Designing a minibinder against UPF0340 protein GX138_01700

The binder covers a surface made of several strands, the loops beside them and a short stretch of helix. Nonpolar side chains occupy the middle of this patch, with polar and charged groups around them. The target is UPF0340 protein GX138_01700 from a Bacillota bacterium, possibly a single domain of it. All structures here are models, and every effect on binding is a prediction drawn from them, not a measurement.

Target sequence: MDPAALKQEAEDVVLEIVEKGKLQPGQLLVVGCSTSEIRGKRIGSDSSAETAAYVYEGLVGAAQKAGILLAFQGCEHINRSLVVPLQFAEKYDLTQVNVIPVAEAGGAMSAHAYKNYPDSIVVSDLDGRAHAGLDIGNTFIAMHLRKVAVPLRLNHNSIGEAAVQAAYTRLPLVGGQRAVYSLAQEPNRS

Starting binder sequence: SSYYDITEEEYESKLQWVLMFVENIKKYPEFTEEEMENFLEKLRELGKFLNEYKGIDYEELFN

Modelled complex:
Amino acid sequence: MDPAALKQEAEDVVLEIVEKGKLQPGQLLVVGCSTSEIRGKRIGSDSSAETAAYVYEGLVGAAQKAGILLAFQGCEHINRSLVVPLQFAEKYDLTQVNVIPVAEAGGAMSAHAYKNYPDSIVVSDLDGRAHAGLDIGNTFIAMHLRKVAVPLRLNHNSIGEAAVQAAYTRLPLVGGQRAVYSLAQEPNRS
Amino acid sequence: SSYYDITEEEYESKLQWVLMFVENIKKYPEFTEEEMENFLEKLRELGKFLNEYKGIDYEELFN
């Protein structure tokens, strides 16, 4: 498994989500990541911790370029609790929980993020506040997305052996054929 | 076994977008054609998975 390729693939995926999902600075992308799916059935020198570190660098690097925040979902062994920036948790009054993600209960990615993602805490839920979502390797992240969430079609659709799925969010469209969503000759107010 | 766990995770991961769509339409049913095609693609992916892995005719699930 090539470390530079994993980092680049993760970076490319996030930047595509930001572009197509029209994420703005300060918005949050929730990430679910299975390092076992990234590695597949390969026998090699890379561990799950090393794989997480390479992918994490790509994710965070892209997020920094776009000015967005990340949340890292833990596995079901810690109730899918999430490593999130403190500023985001405070803004939305999210519930902090008492657990430290580790490889055996949390998964390699959330464990890595807990150690390395600055000014972060572990919360029980995002309360449907995430602006976009990224599923790396068949994780379950859609419950974290604000309404209305829509799947994205990605050109960059894999990281290592893992399939990637993503969604963005937008303002709900209310009404129907008679409703007005923009004013003539004026920019969209979304 | 571990291979059953992997298959169940893939099923649940593909299902999540269909569930999200159902939740969305309860109050916010308006989507553009492009957005609807994106949802339909996820539905087709779920159906192909069910047909190939579980031997289930996915059209019966969505009619």
């Amino acid at each position: 498994m090539d470390p530079a390729a994993l980092k680049q693939e993760a970076e490319d995926v996030v930047l595509e989500i930001v572009e197509k999902g029209k994420l703005q600075p300060g918005q949050l992308l929730v990430v679910g990541c299975s390092t076992s799916e990234i590695r597949g059935k390969r026998i090699g020198s890379d561990s799950s911790a090393e794989t997480a570190a390479y992918v994490y660098e790509g994710l965070v690097g892209a997020a920094q370029k776009a000015g967005i925040l990340l949340a890292f979902q833990g596995c079901e062994h810690i109730n899918r609790s999430l490593v999130v920036p403190l500023q985001f948790a405070e803004k939305y009054d999210l519930t902090q929980v008492n657990v430290i993600p580790v490889a055996e209960a949390g998964g390699a990615m959330s464990a890595h993020a807990y150690k390395n993602y600055p000014d972060s805490i572990v919360v029980s839920d995002l309360d449907g506040r995430a602006h976009a979502g990224l599923d790396i390797g068949n994780t379950f992240i859609a419950m974290h997305l604000r309404k209305v969430a829509v799947p994205l079609r990605l050109n960059h659709n894999s990281i290592g052996e893992a399939a990637v799925q993503a969604a963005y969010t937008r303002l709900p469209l209310v009404g129907g054929q008679r409703a007005v969503y923009s004013l003539a000759q004026e920019p969209n107010r979304s | 076994s571990s291979y059953y766990d992997i298959t169940e995770e893939e099923y649940e991961s593909k299902l999540q977008w269909v569930l999200m769509f159902v939740e969305n339409i309860k109050k916010y049913p308006e989507f553009t054609e492009e957005e609807m095609e994106n949802f339909l693609e996820k539905l087709r992916e779920l159906g192909k998975f069910l047909n190939e892995y579980k031997g289930i005719d996915y059209e019966e699930l969505f009619n």

The 63-residue binder meets the target with its first two helices and the loop between them. Each step alters the template, the best design so far, and is compared with it. Changes always refer to binder residues.

The first step, E37→P in helix 2, ranks far worse in the prediction. The binder's glutamate only grazes target R153, yet with proline the model finds no reliable bound arrangement. Proline lacks a backbone amide hydrogen and tends to bend a helix, so it probably disturbs the neighbouring residues that do grip the target.

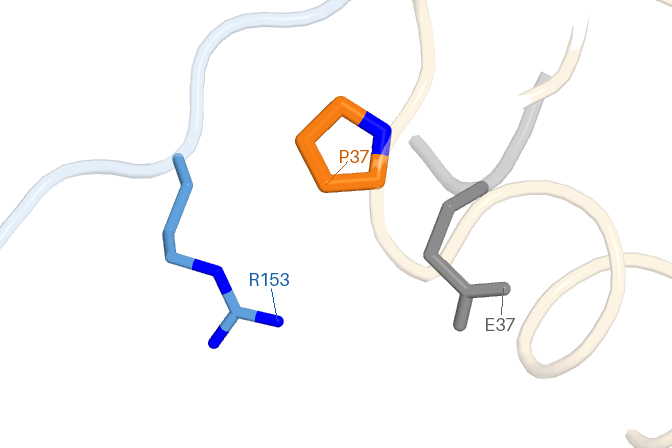
Binder change E37→P beside target R153, with the old side chain gray, the new one orange and target residues blue. Each close-up shows one of several predicted models, with close polar atoms joined by dashes; the discussion ignores those that don't recur across predictions.

With E30→L, in the connecting loop, predicted binding is greatly reduced. The glutamate lies against target L173 and G176, and its backbone hydrogen-bonds to target R170. The leucine variant has no dependable placement. Leucine might seem a natural partner for L173, but this loop position may be too exposed to suit a large nonpolar group.

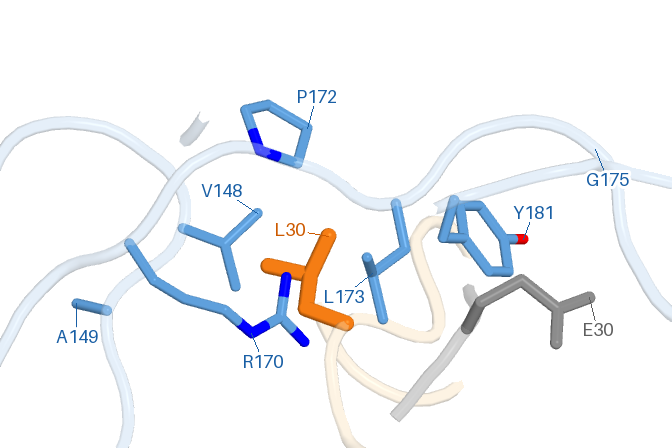
E30→L overlaid on the template's pose, near target R170, P172 and L173.

N24→R + E35→D is computed to be strongly unfavorable, and the binder no longer docks convincingly. In the template, N24 of helix 1 rests on target V148 and hydrogen-bonds to the backbone of A149. E35 of helix 2 touches target V150, hydrogen-bonds to Y168 and forms a salt bridge with R170. Arginine may be too bulky for the first site, and aspartate too short for the second, but their effects cannot be separated.

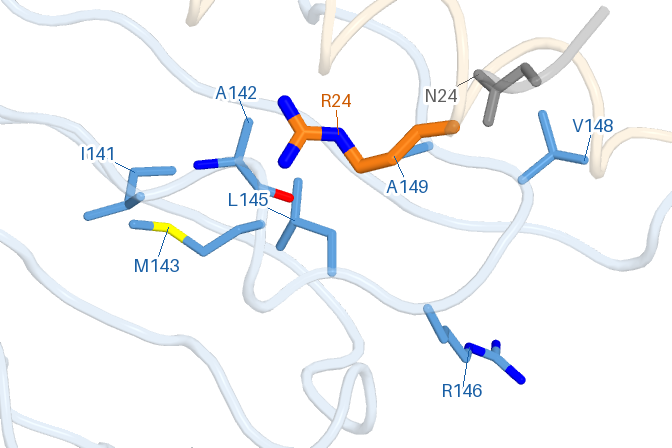
N24→R overlaid on the template's pose, near target A142, V148 and A149.

E35→Y + N38→Y, both in helix 2, comes out far behind in the prediction. Tyrosine at 35 gives up the charge that pairs with target R170. At 38 it replaces a compact amide that hydrogen-bonds to the backbone of target P151 and lies against P151 and R153. No trustworthy complex emerges, perhaps because two large rings crowd a closely fitted polar edge.

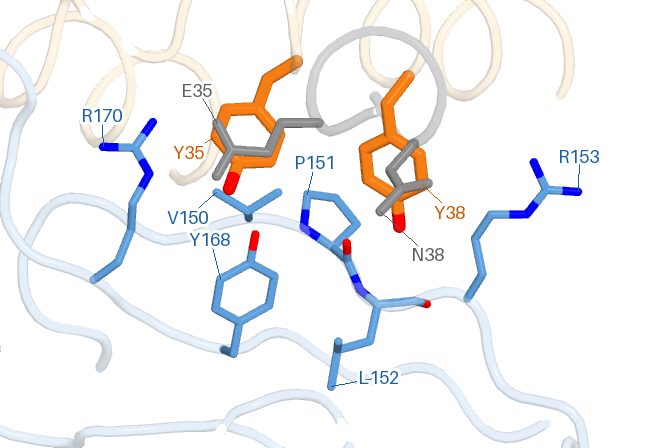
E35→Y + N38→Y overlaid on the template's pose, near target P151, R153, Y168 and R170.

The modelled interaction gets much weaker with E35→D + F39→N, which leaves the binder's position uncertain. F39, in helix 2, covers target V150 and P151, a nonpolar surface that a small polar asparagine would shield poorly. The shortened acid at 35 could also contribute, since it may not reach target Y168 and R170.

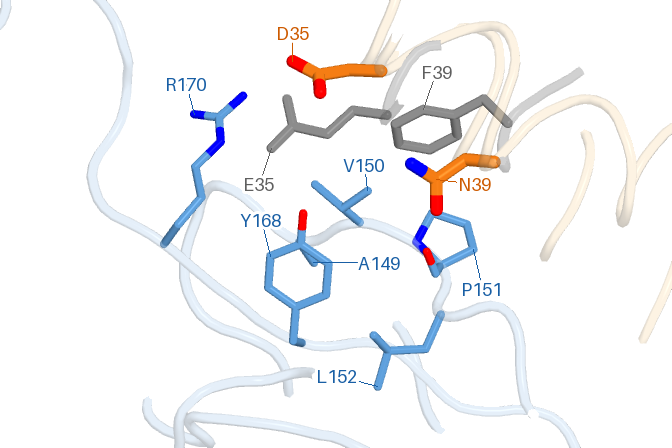
E35→D + F39→N overlaid on the template's pose, near target V150, P151, Y168 and R170.

N24→T improves predicted binding and becomes the template. Threonine keeps the contact with target V148 but gives up the hydrogen bond to the A149 backbone. Further along helix 1, binder E12 and S13 now touch target F140, and binder K14 hydrogen-bonds to target N138. Hydrogen bonds from binder S13 to target Q165 and from binder Q16 to target D135 disappear. The compact, partly nonpolar threonine seems to let the helix settle differently, a gain that may outweigh the lost bonds.

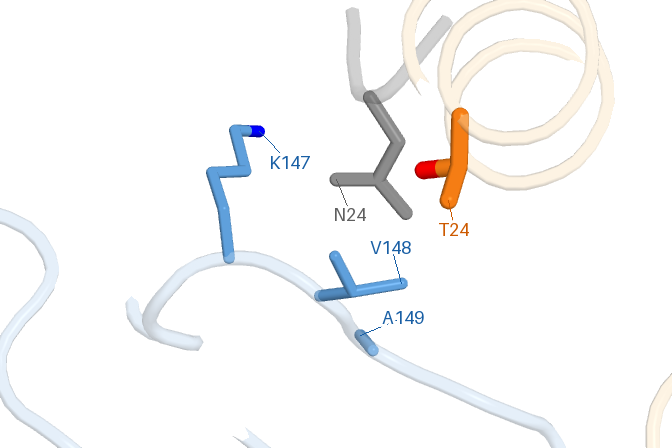
N24→T beside target K147, V148 and A149.

For Q16→E + L46→A, predicted binding falls sharply and no credible pose remains. Q16 of helix 1 lies on target F140 and A142, where a negative charge would be costly to bury. L46 of helix 2 hardly reaches target Q165, but trimming it could loosen the binder's own core. Either change might be responsible.

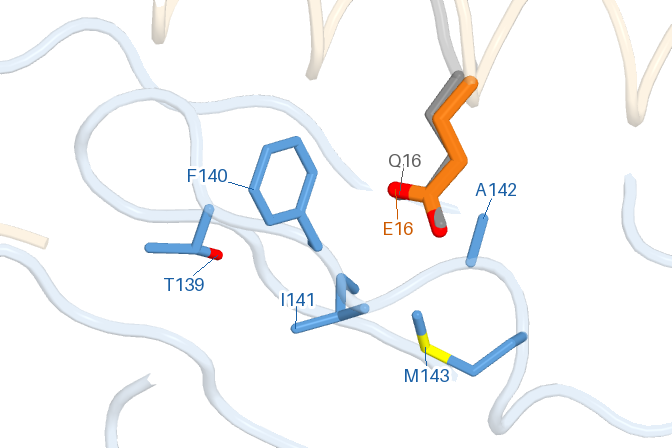
Q16→E beside target F140, I141 and A142.

F39→L leaves predicted binding essentially unchanged, and the template keeps its phenylalanine. Leucine still touches target P151 but no longer V150. Binder Q16 gains hydrogen bonds to the backbone of target I141 and A142, while binder N38 loses its bond to the P151 backbone. An aromatic ring appears dispensable here when the replacement is also nonpolar.

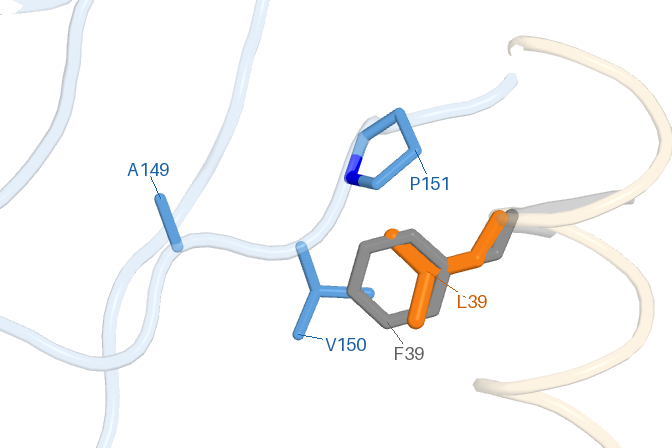
F39→L beside target A149, V150 and P151.

S2→N + E30→D + Y58→V ranks better in the prediction, and all three changes are carried forward. Position 2, near the chain's start, and position 58, in helix 3, make no lasting contact with the target before or after. Aspartate at 30 stays on target L173, although the backbone hydrogen bond to R170 is absent from this model. The contacts do not explain the gain, which could arise within the binder's own fold.

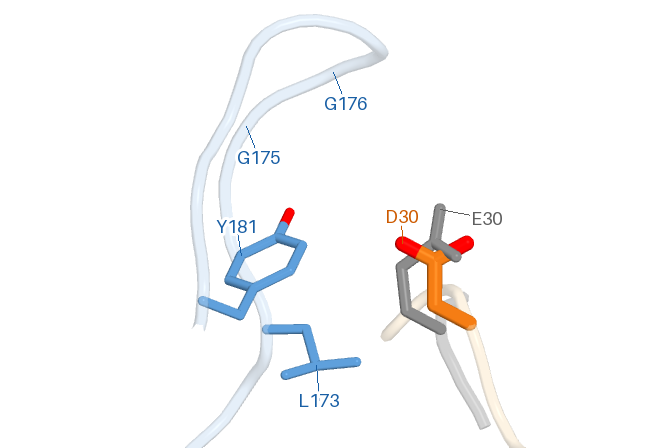
E30→D near target L173, G176 and Y181.

F21→L + D30→A + E41→Q is computed to be very unfavorable. Leucine at 21, in helix 1, still touches target P151. Alanine at 30 stays on target L173, with a backbone hydrogen bond to R170. Glutamine at 41, in helix 2, remains against target R153 but cannot form the glutamate's salt bridge. Binder W17 also loses contact with target Q165, and binder F31 with target R170. Removing two acids near arginines and shrinking an aromatic residue are all plausible costs.

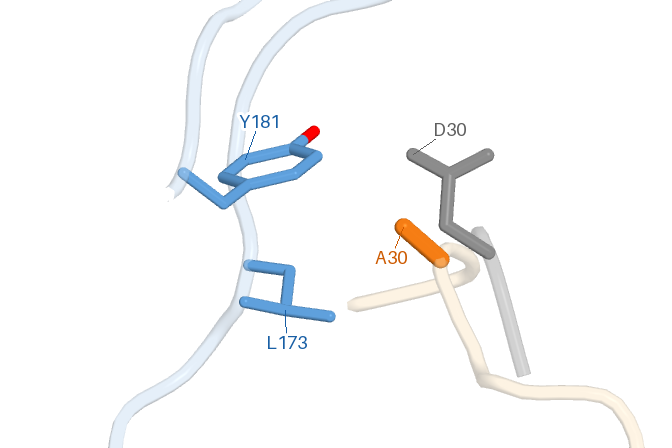
D30→A near target L173 and Y181.

The single change Y28→D makes the modelled interaction far weaker. This loop tyrosine spreads across target K147, V148 and P172, whereas aspartate reaches only V148. A salt bridge between binder E37 and target R153 is lost as well. Although the nearby lysine might suggest an acid, the site appears to need a broad ring over its nonpolar atoms.

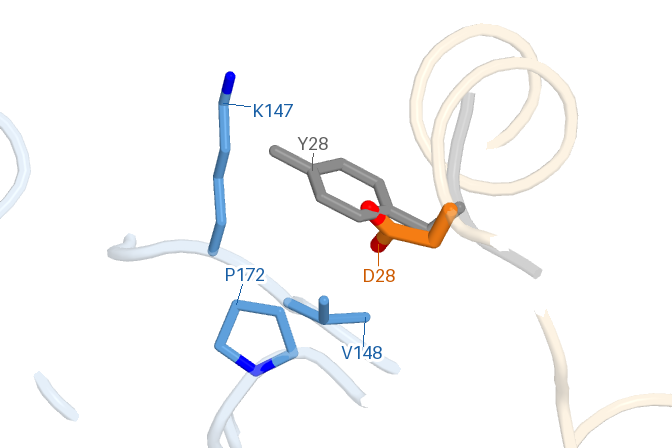
Y28→D beside target K147, V148 and P172.

F39→R ranks much worse, with no well-defined complex predicted. It puts a positive charge where phenylalanine covers target V150 and P151. Since leucine is tolerated here and the asparagine-containing variant also fares badly, nonpolar character seems to be what this position needs.

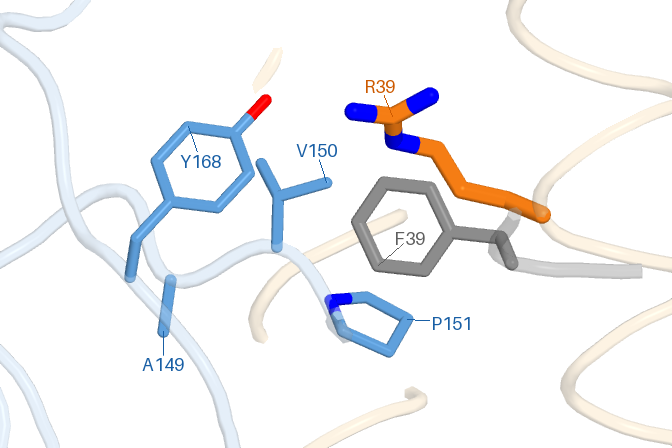
F39→R overlaid on the template's pose, near target V150, P151 and Y168.

D30→E + E45→A comes out behind in the prediction. The restored glutamate at 30 touches target G176 as well as L173, and its backbone hydrogen-bonds to R170. In helix 2, E45 only brushes target Q165, and alanine makes no persistent contact. The added contacts at 30 do not bring a better result, though the cost could lie with either change.

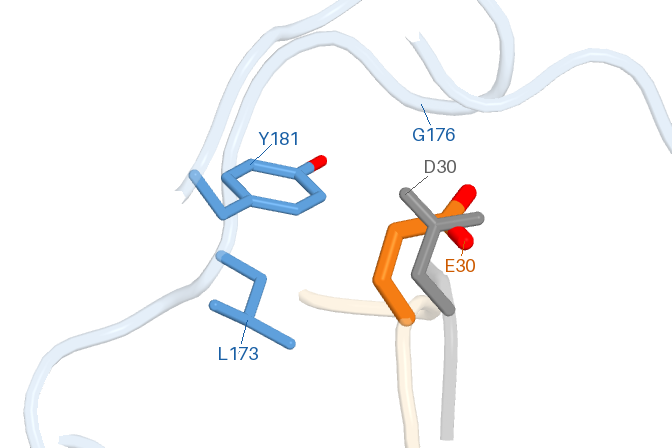
D30→E near target L173, G176 and Y181.

Predicted binding is severely reduced by S13→N + W17→L + N38→D, and the model cannot place the binder with confidence. In helix 1, S13 hydrogen-bonds to target D135 and the T139 backbone. W17 also bonds to D135 while nestling among target I141, A142, L145, Q165 and A167. Leucine can neither fill that space nor donate the bond. At 38, aspartate lacks the amide that can donate to the backbone of target P151. The tryptophan looks like the largest loss, but it is not tested alone.

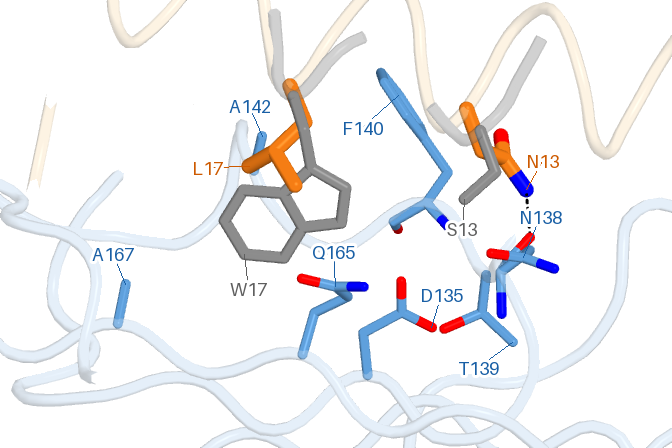
S13→N + W17→L near target D135, T139, A142, Q165 and A167.

With Q16→R + L46→I, the modelled interaction gets weaker. Arginine leaves the glutamine's place on target F140 and A142 and touches M143 instead. Isoleucine loses the faint contact with target Q165, and the salt bridge from binder E37 to target R153 disappears. A long, charged side chain may fit poorly at 16, although the branched isoleucine could also unsettle helix 2.

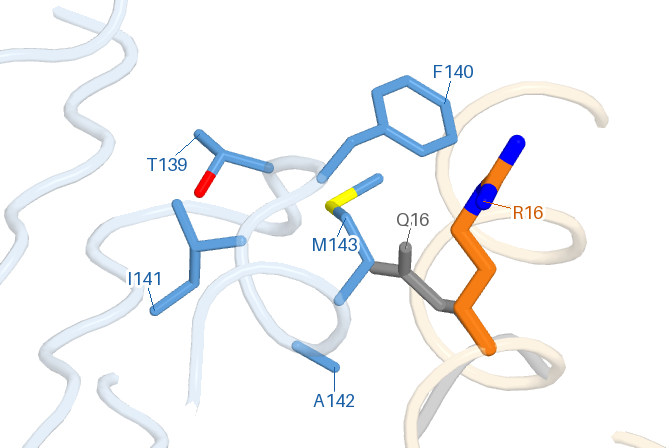
Q16→R beside target F140, A142 and M143.

E12→Q + K42→T is computed to be favorable and becomes the template. Glutamine at 12, in helix 1, keeps the contact with target F140 without a charge. Threonine at 42, in helix 2, stays on target P151 and hydrogen-bonds to R153, where lysine bonded to Q165. Binder E45 takes over from binder E37 in a salt bridge with R153, and binder F21 gains contact with target A167. Removing a positive charge near the arginine may help, though the credit belongs to the pair.

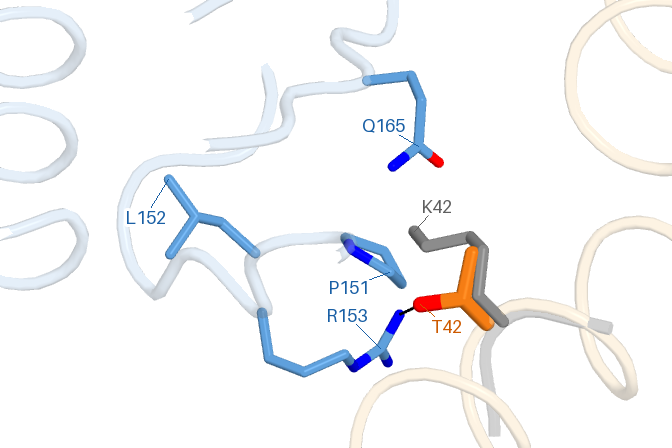
K42→T beside target P151, R153 and Q165.

T24→Q + T42→S ranks worse in the prediction. Threonine at 24 now only skims target V148 and A149, while glutamine rests on both and hydrogen-bonds to the A149 backbone. Serine at 42 keeps target P151 but loses the bond to R153. Binder Q16 gains bonds to the target backbone, but binder F21 leaves target A167 and binder N38 leaves target R153. As with asparagine at 24, a bond to A149 does not guarantee a better design.

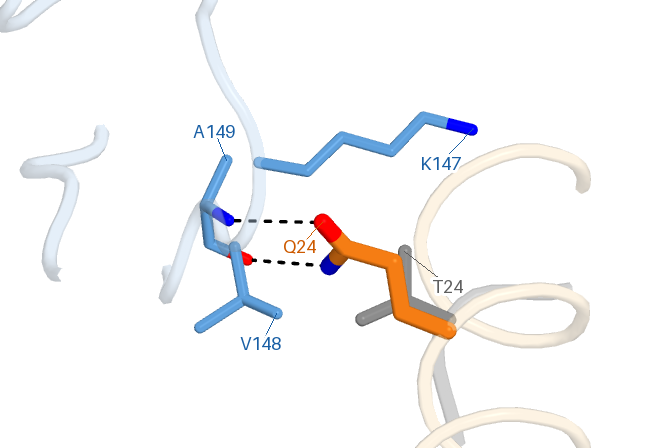
T24→Q beside target K147, V148 and A149.

E10→Q + K14→I + F31→I reduces predicted binding. In helix 1, glutamine at 10 keeps target N138 and adds a hydrogen bond to the target's own E37, while isoleucine at 14 touches N138 without the lysine's hydrogen bond. In the loop, isoleucine at 31 scarcely reaches target V148 and R170, which phenylalanine covers. Binder F21 loses target A167, and binder N38 loses its packing on target P151. New polar contacts, including a salt bridge from binder D30 to target R170, apparently fail to make up for the poorer fit.

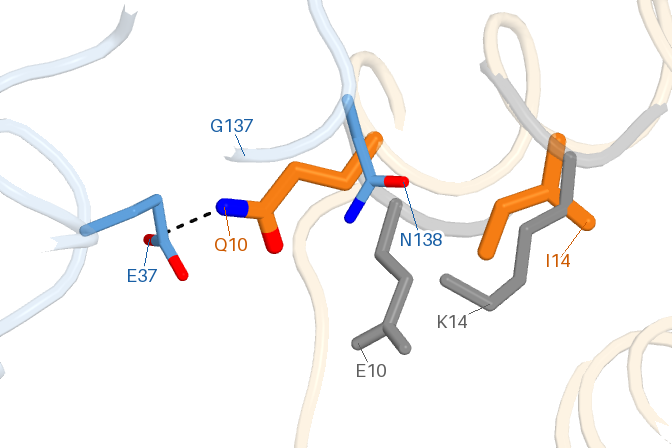
E10→Q + K14→I near target E37, G137 and N138.

The best design carries S2→N + E12→Q + N24→T + E30→D + K42→T + Y58→V. It ranks far better than the start in the prediction, and its interface is modelled with confidence.

Final binder sequence: SNYYDITEEEYQSKLQWVLMFVETIKKYPDFTEEEMENFLETLRELGKFLNEYKGIDVEELFN

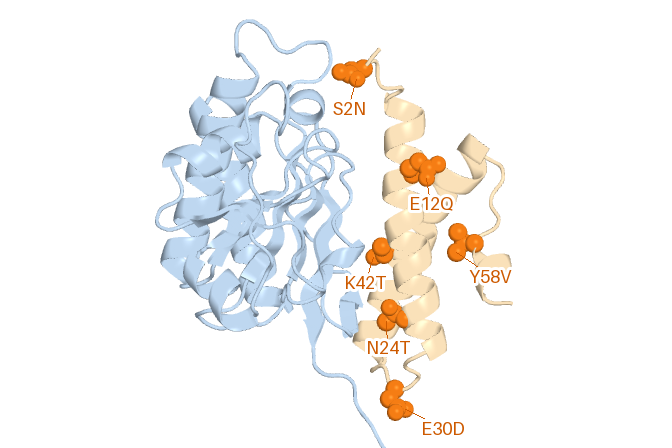
The final complex, with the target pale blue, the binder pale orange and side chains that differ from the start as orange spheres.

For this target, the predictions favor a nonpolar centre with well-matched polar edges. Binder W17 fills the site around target I141, A142, L145 and A167, with M20 and F21 alongside. Position 39 needs a nonpolar side chain, phenylalanine or leucine, over target P151. In the loop, the models favor rings at 28 and 31 around target V148, with the clearest evidence for Y28.

Around this centre, the best-ranked design has serine at 13 for target D135, lysine at 14 for target N138, neutral glutamines at 12 and 16 against target F140, and asparagine at 38 for the target P151 backbone. Threonine suits 24 and 42, and aspartate sits at 30. Glutamates at 35, 41 and 45 pair with target R170 and R153. Many of these preferences rest on combined changes and are therefore tentative. The predictions argue most directly against proline at 37 in helix 2, leucine at 30, and charged replacements for the residues that cover nonpolar surface at 28 and 39.